# Designing a minibinder against a bacterial ArsR family regulator

A protein surface that mixes charged and nonpolar groups poses a chemical problem: a partner must cover the nonpolar parts without leaving charges stranded away from water. The site considered here, on a bacterial DNA-binding transcriptional regulator of the ArsR family, set glutamates and basic residues beside cysteine, leucine and tryptophan. Every structure and binding effect described below was a computational prediction, with nothing measured.

Target sequence: MSAEKYKDSAAVFRAFSDVKRIHIIGMLRRGERCACEILAELEISQPTLSHHMKILCDSGIVLPRKEGKWTHYSISPEGVRHAGNLLKELTDKDA

Starting binder, 85 residues: SDEYDPEFSEEENRFFRRARRAVRRILGNYDAGEILEFVIQAAKQFTKRGYSEEEIMRLIRKLARKLLAEFKAKQAAKGGLSANQ

Each trial made substitutions in the template, the best design up to that point, and was compared with it.

## Trial 1: Y51L + K62M + L63I + L67M

Binder Lys62 paired with target Glu43 and hydrogen-bonded to the Ala40 backbone, while binder Leu63 rested on target Leu39. The binder's Tyr51 and Leu67 only grazed the target. Together, the substitutions pushed predicted binding downward. No reliable pose emerged, so no single change could be blamed.

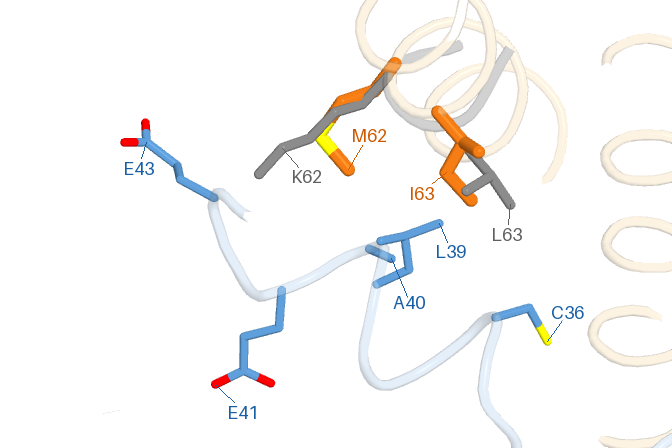
L63I and K62M near target Leu39, Ala40 and Glu43, with old side chains gray, new ones orange and target residues blue. Here and below, any dashes link polar atoms that lie close in one sampled model; some don't hold up in repeat predictions, and the text doesn't count them.

## Trial 2: F46R

Binder Phe46, in helix 2, lay against target Cys36 and Glu37. Following F46R, the modelled complex showed essentially unchanged binding, and the template stayed. Arginine formed salt bridges with target Glu37 and Glu41, but contacts lost elsewhere, including binder Phe38 against target Trp70, may have offset them.

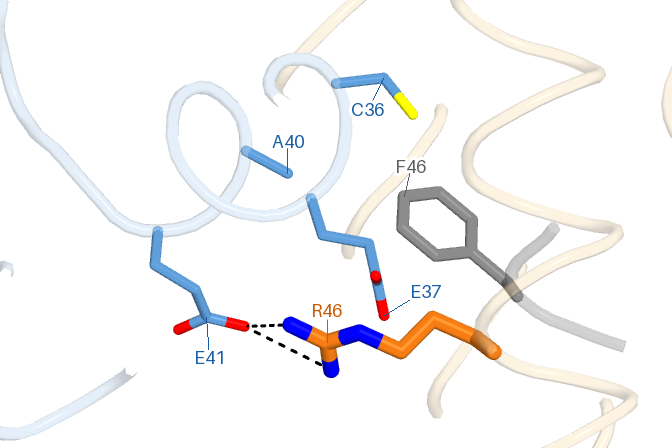
F46R beside target Cys36, Glu37, Ala40 and Glu41.

## Trial 3: A42I + Q45E + L63Y + E70R

Binder Ala42 touched target Cys36 and Trp70, and binder Gln45 touched both Cys34 and Cys36. Binder Leu63 met target Leu39, while binder Glu70 met target Ser45 and Gln46. Compared with the template, this set produced looser predicted binding. The variant could not be placed confidently, leaving the cause unresolved.

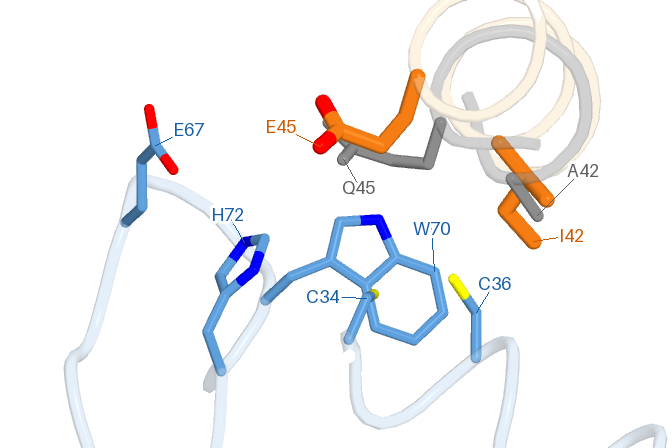
Q45E and A42I near target Cys34, Cys36 and Trp70.

## Trial 4: R49E

Binder Arg49 paired with target Glu37 and hydrogen-bonded to the Glu32 backbone, although it sat near the target's positive Arg33. The R49E variant was predicted to perform worse than the template. It had no dependable pose; charge reversal presumably turned attraction to target Glu37 into repulsion.

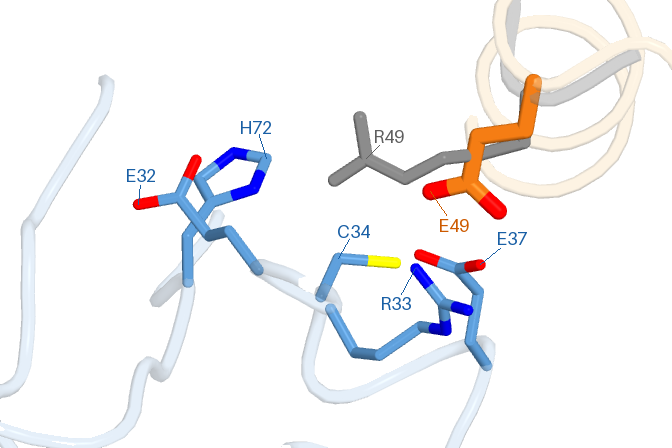
R49E, laid onto the earlier design's pose, near target Glu32, Arg33 and Glu37.

## Trial 5: L59K

Binder Leu59, in helix 3, rested on target Ala40. L59K pushed computed binding sharply upward, and the variant became the template. Lysine formed a salt bridge with target Glu41, and helix 2 gained contacts with target Cys36, Glu37 and Ala40. Giving that acid a partner probably helped seat the binder.

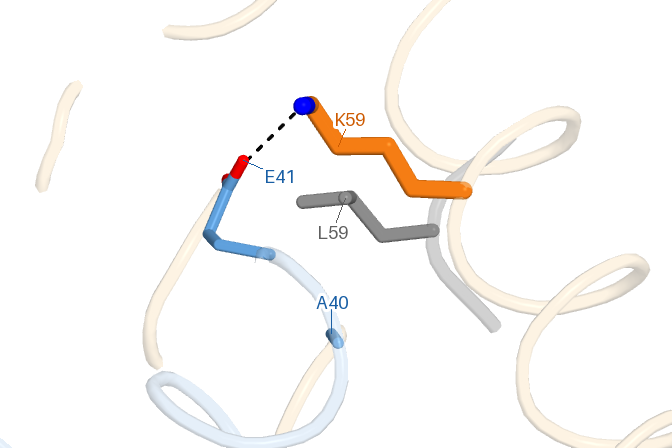
L59K beside target Ala40 and Glu41.

## Trial 6: Q41H

Binder Gln41 lay against target Cys36 and Trp70. Following Q41H, the complex showed improved predicted binding, and the substitution was carried forward. Histidine kept those contacts and added a hydrogen bond to target Trp70. Its compact, polar ring plausibly suited the neighbouring indole.

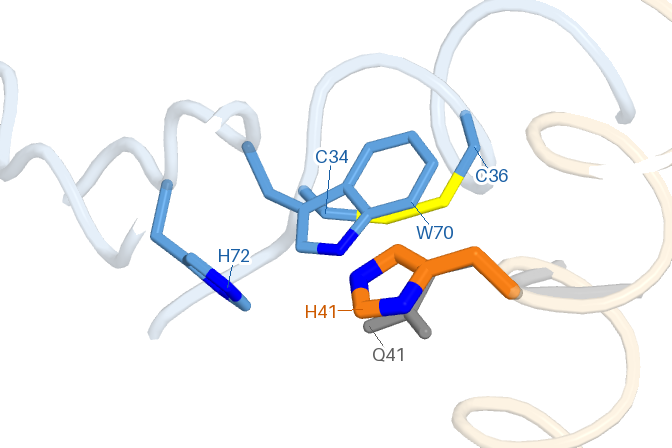
Q41H beside target Cys36 and Trp70.

## Trial 7: A42Y

Binder Ala42 sat against target Cys36. Relative to the template, A42Y produced far looser modelled binding. No credible pose was found, suggesting that a space suited to a methyl group could not hold an aromatic ring.

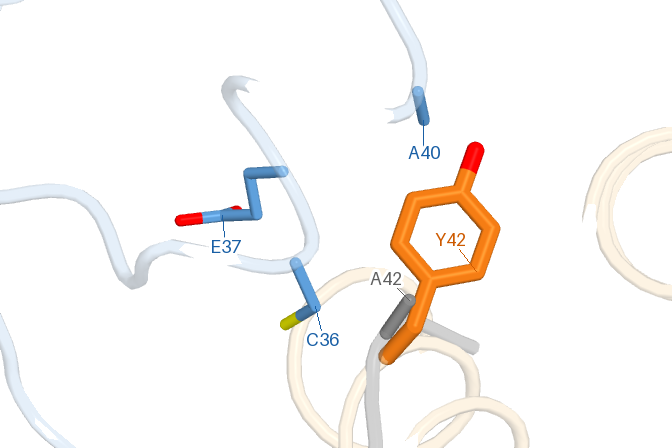
A42Y near target Cys36, Glu37 and Ala40.

## Trial 8: E70K

Binder Glu70, in helix 3, touched target Ser45 and hydrogen-bonded to the Gln46 backbone. The E70K variant was predicted to perform far worse than the template. Lysine made no lasting target contact. A carboxylate can accept a hydrogen bond from a backbone NH whereas lysine cannot, which likely explained the loss.

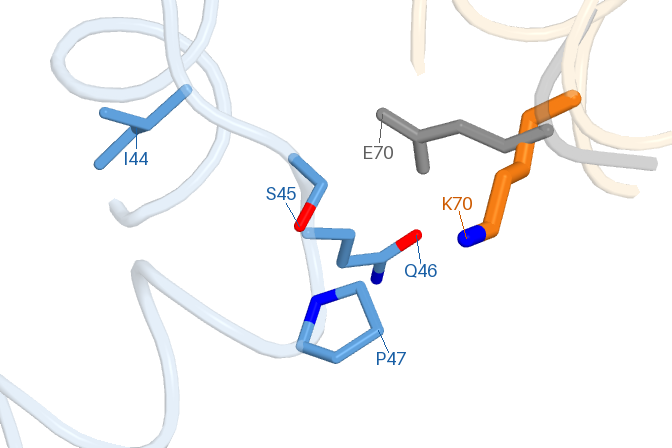
E70K near target Ser45, Gln46 and Pro47.

## Trial 9: R49D

Binder Arg49 still bridged to target Glu37, bonded to the Glu32 backbone and lay against Arg33. R49D moved predicted binding downward. Aspartate paired with target Arg33, but lost the backbone bond and sat near the like-charged Glu37. As with R49E, an acid apparently cost more than it returned.

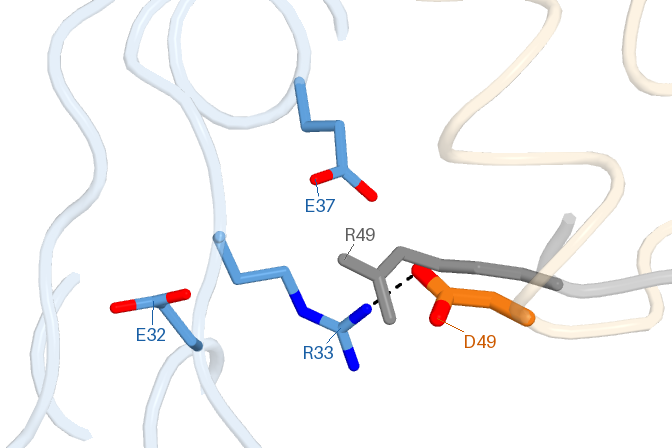
R49D among target Glu32, Arg33 and Glu37.

## Trial 10: L63E

Binder Leu63 covered target Leu39 and Ala40. Following L63E, the complex showed impaired computed binding. Glutamate reached only Ala40, although binder Leu67 now met target Leu39. A charge was probably a poor cover for this nonpolar patch.

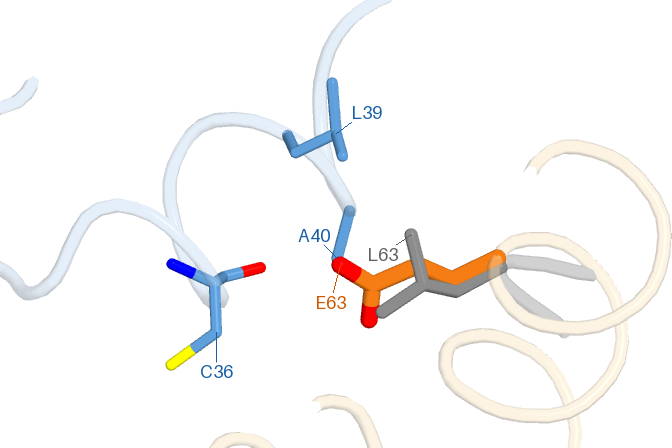
L63E near target Leu39 and Ala40.

## Trial 11: F38Y

Binder Phe38 nestled against target Cys36, Leu39 and Trp70. Compared with the template, F38Y produced tighter predicted binding and was kept. Tyrosine touched the same residues, while the binder's neighbouring Glu37 gained contacts with target Lys69 and Trp70. A small shift in seating may have helped, but the contacts revealed no role for the hydroxyl itself.

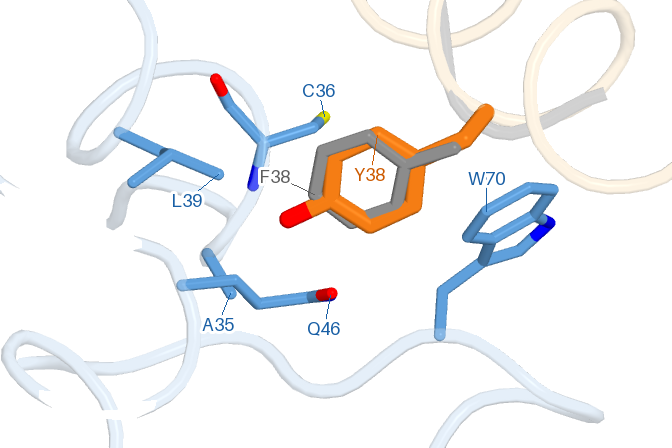
F38Y among target Cys36, Leu39 and Trp70.

## Trial 12: Q45M + Y51K + K59L + A83K

Binder Gln45 lay on target Glu37. Binder Lys59 paired with target Glu41, which the binder's loop residue Tyr51 only brushed, and binder Ala83 had no stable contact. The variant was predicted to outperform the template and replaced it.

Met45 stayed on target Glu37, and Lys83 remained unengaged. Lys51 took over the salt bridge to target Glu41, while the restored Leu59 hardly reached the target. No substitution could be credited alone, but the handover suggested that this acid could be served from either binder position.

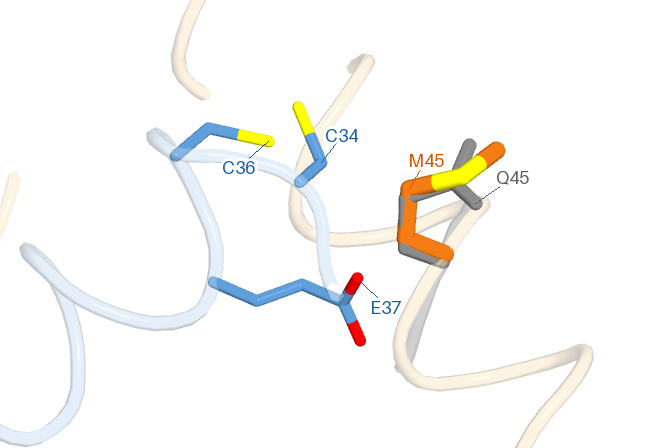
Q45M near target Cys34, Cys36 and Glu37.

## Trial 13: E37D

The binder's Glu37 paired with target Lys69 and lay against both Lys69 and Trp70. E37D left predicted binding about where it was, and glutamate was retained. The shorter aspartate kept the salt bridge without the packing, so charge seemed to matter more than length.

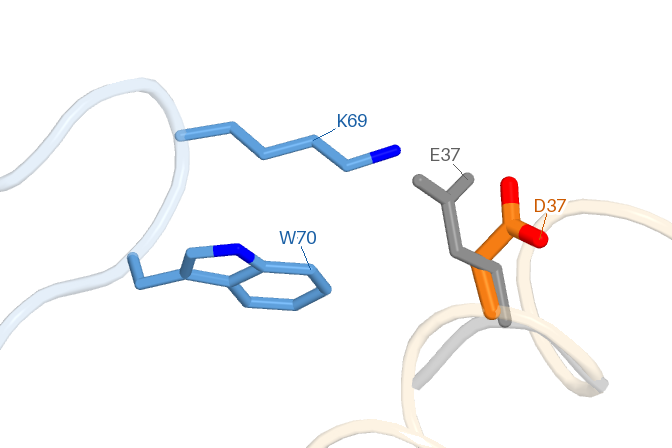
Binder E37D beside target Lys69 and Trp70.

## Trial 14: F16L + Y38F + H41R + M45Q

Binder Phe16, in helix 1, had no steady contact. Binder Tyr38 met target Cys36, Leu39 and Trp70, binder His41 met Trp70, and binder Met45 met target Glu37. Following these substitutions, the complex showed weaker modelled binding.

Phe38 and Gln45 kept their predecessors' contacts, and Leu16 made none. Arg41 even gained a salt bridge with target Glu67 and a hydrogen bond to His72. The contacts did not explain the decline, though the set undid the earlier gain from F38Y and removed the histidine.

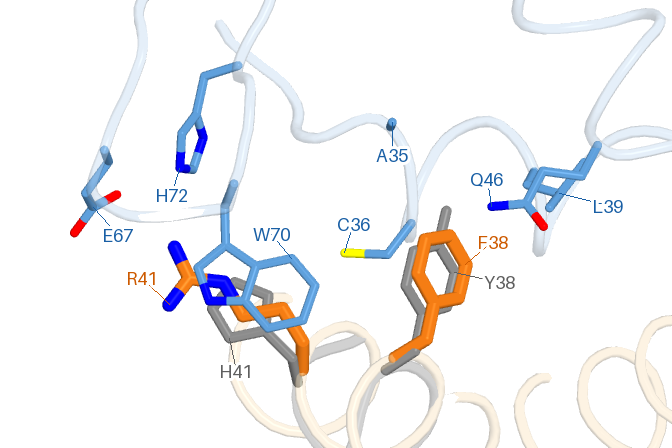
Y38F and H41R near target Cys36, Leu39, Glu67, Trp70 and His72.

## Trial 15: H41R

Binder His41 rested on target Trp70. On its own, H41R produced far looser predicted binding than the template. Arginine still touched Trp70 but now approached target Lys69, whose salt bridge with binder Glu37 disappeared. Repulsion may have contributed here, though arginine had found other partners in the previous trial. Its length may have unsettled this region in both.

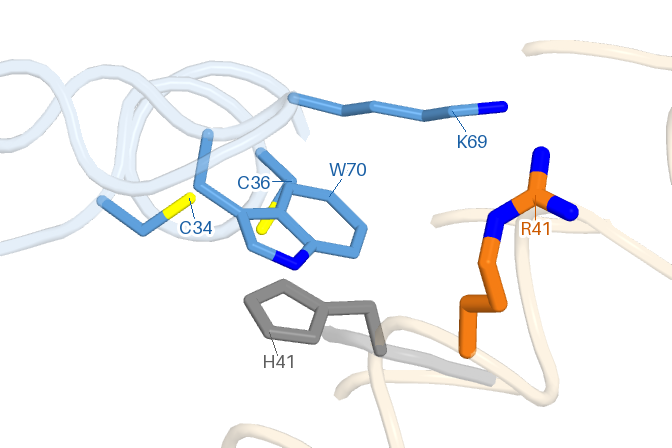
H41R near target Lys69 and Trp70.

## Trial 16: E70I

Binder Glu70 still touched target Ser45 and bonded to the Gln46 backbone. The E70I variant was computed to perform worse than the template. Isoleucine lay against Gln46 without the hydrogen bond, and binder Tyr38 lost target Leu39. As with lysine, the missing acceptor was the likely cause.

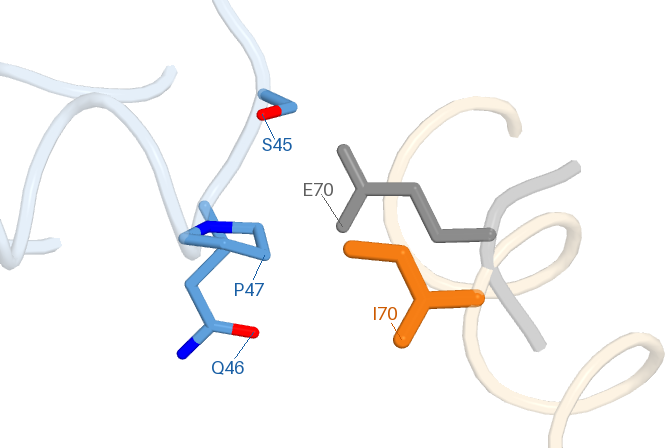
E70I near target Ser45, Gln46 and Pro47.

## What the target wanted from a binder

The best design came from trial 12 and differed from the start by F38Y + Q41H + Q45M + Y51K + A83K. Its interface was confidently modelled, and its predicted binding was far better than that of the starting binder.

Final binder: SDEYDPEFSEEENRFFRRARRAVRRILGNYDAGEILEYVIHAAKMFTKRGKSEEEIMRLIRKLARKLLAEFKAKQAAKGGLSKNQ

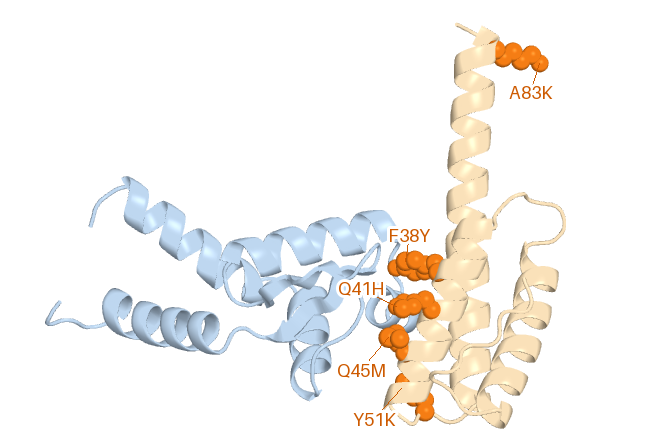
The final complex, with the target pale blue, the binder pale orange and side chains differing from the start as orange spheres.

Around target Cys36, Leu39 and Trp70, the predictions favored close packing: tyrosine at binder position 38, histidine at 41, a small residue at 42 and leucine at 63.

They also favored matched charges, with binder Arg49 facing target Glu37, a lysine at binder position 51 or 59 facing target Glu41, and an acid at binder position 37 facing target Lys69. Binder Glu70 appeared important as an acceptor for the target's Gln46 backbone. Binder Lys62 paired with target Glu43, and binder Lys66 bonded to the target backbone at Leu39, Leu42 and Ile44, but neither was tested alone.

On the binder, the predictions argued against bulk at 42, arginine at 41, acids at 49 or 63, and the loss of the acceptor at 70.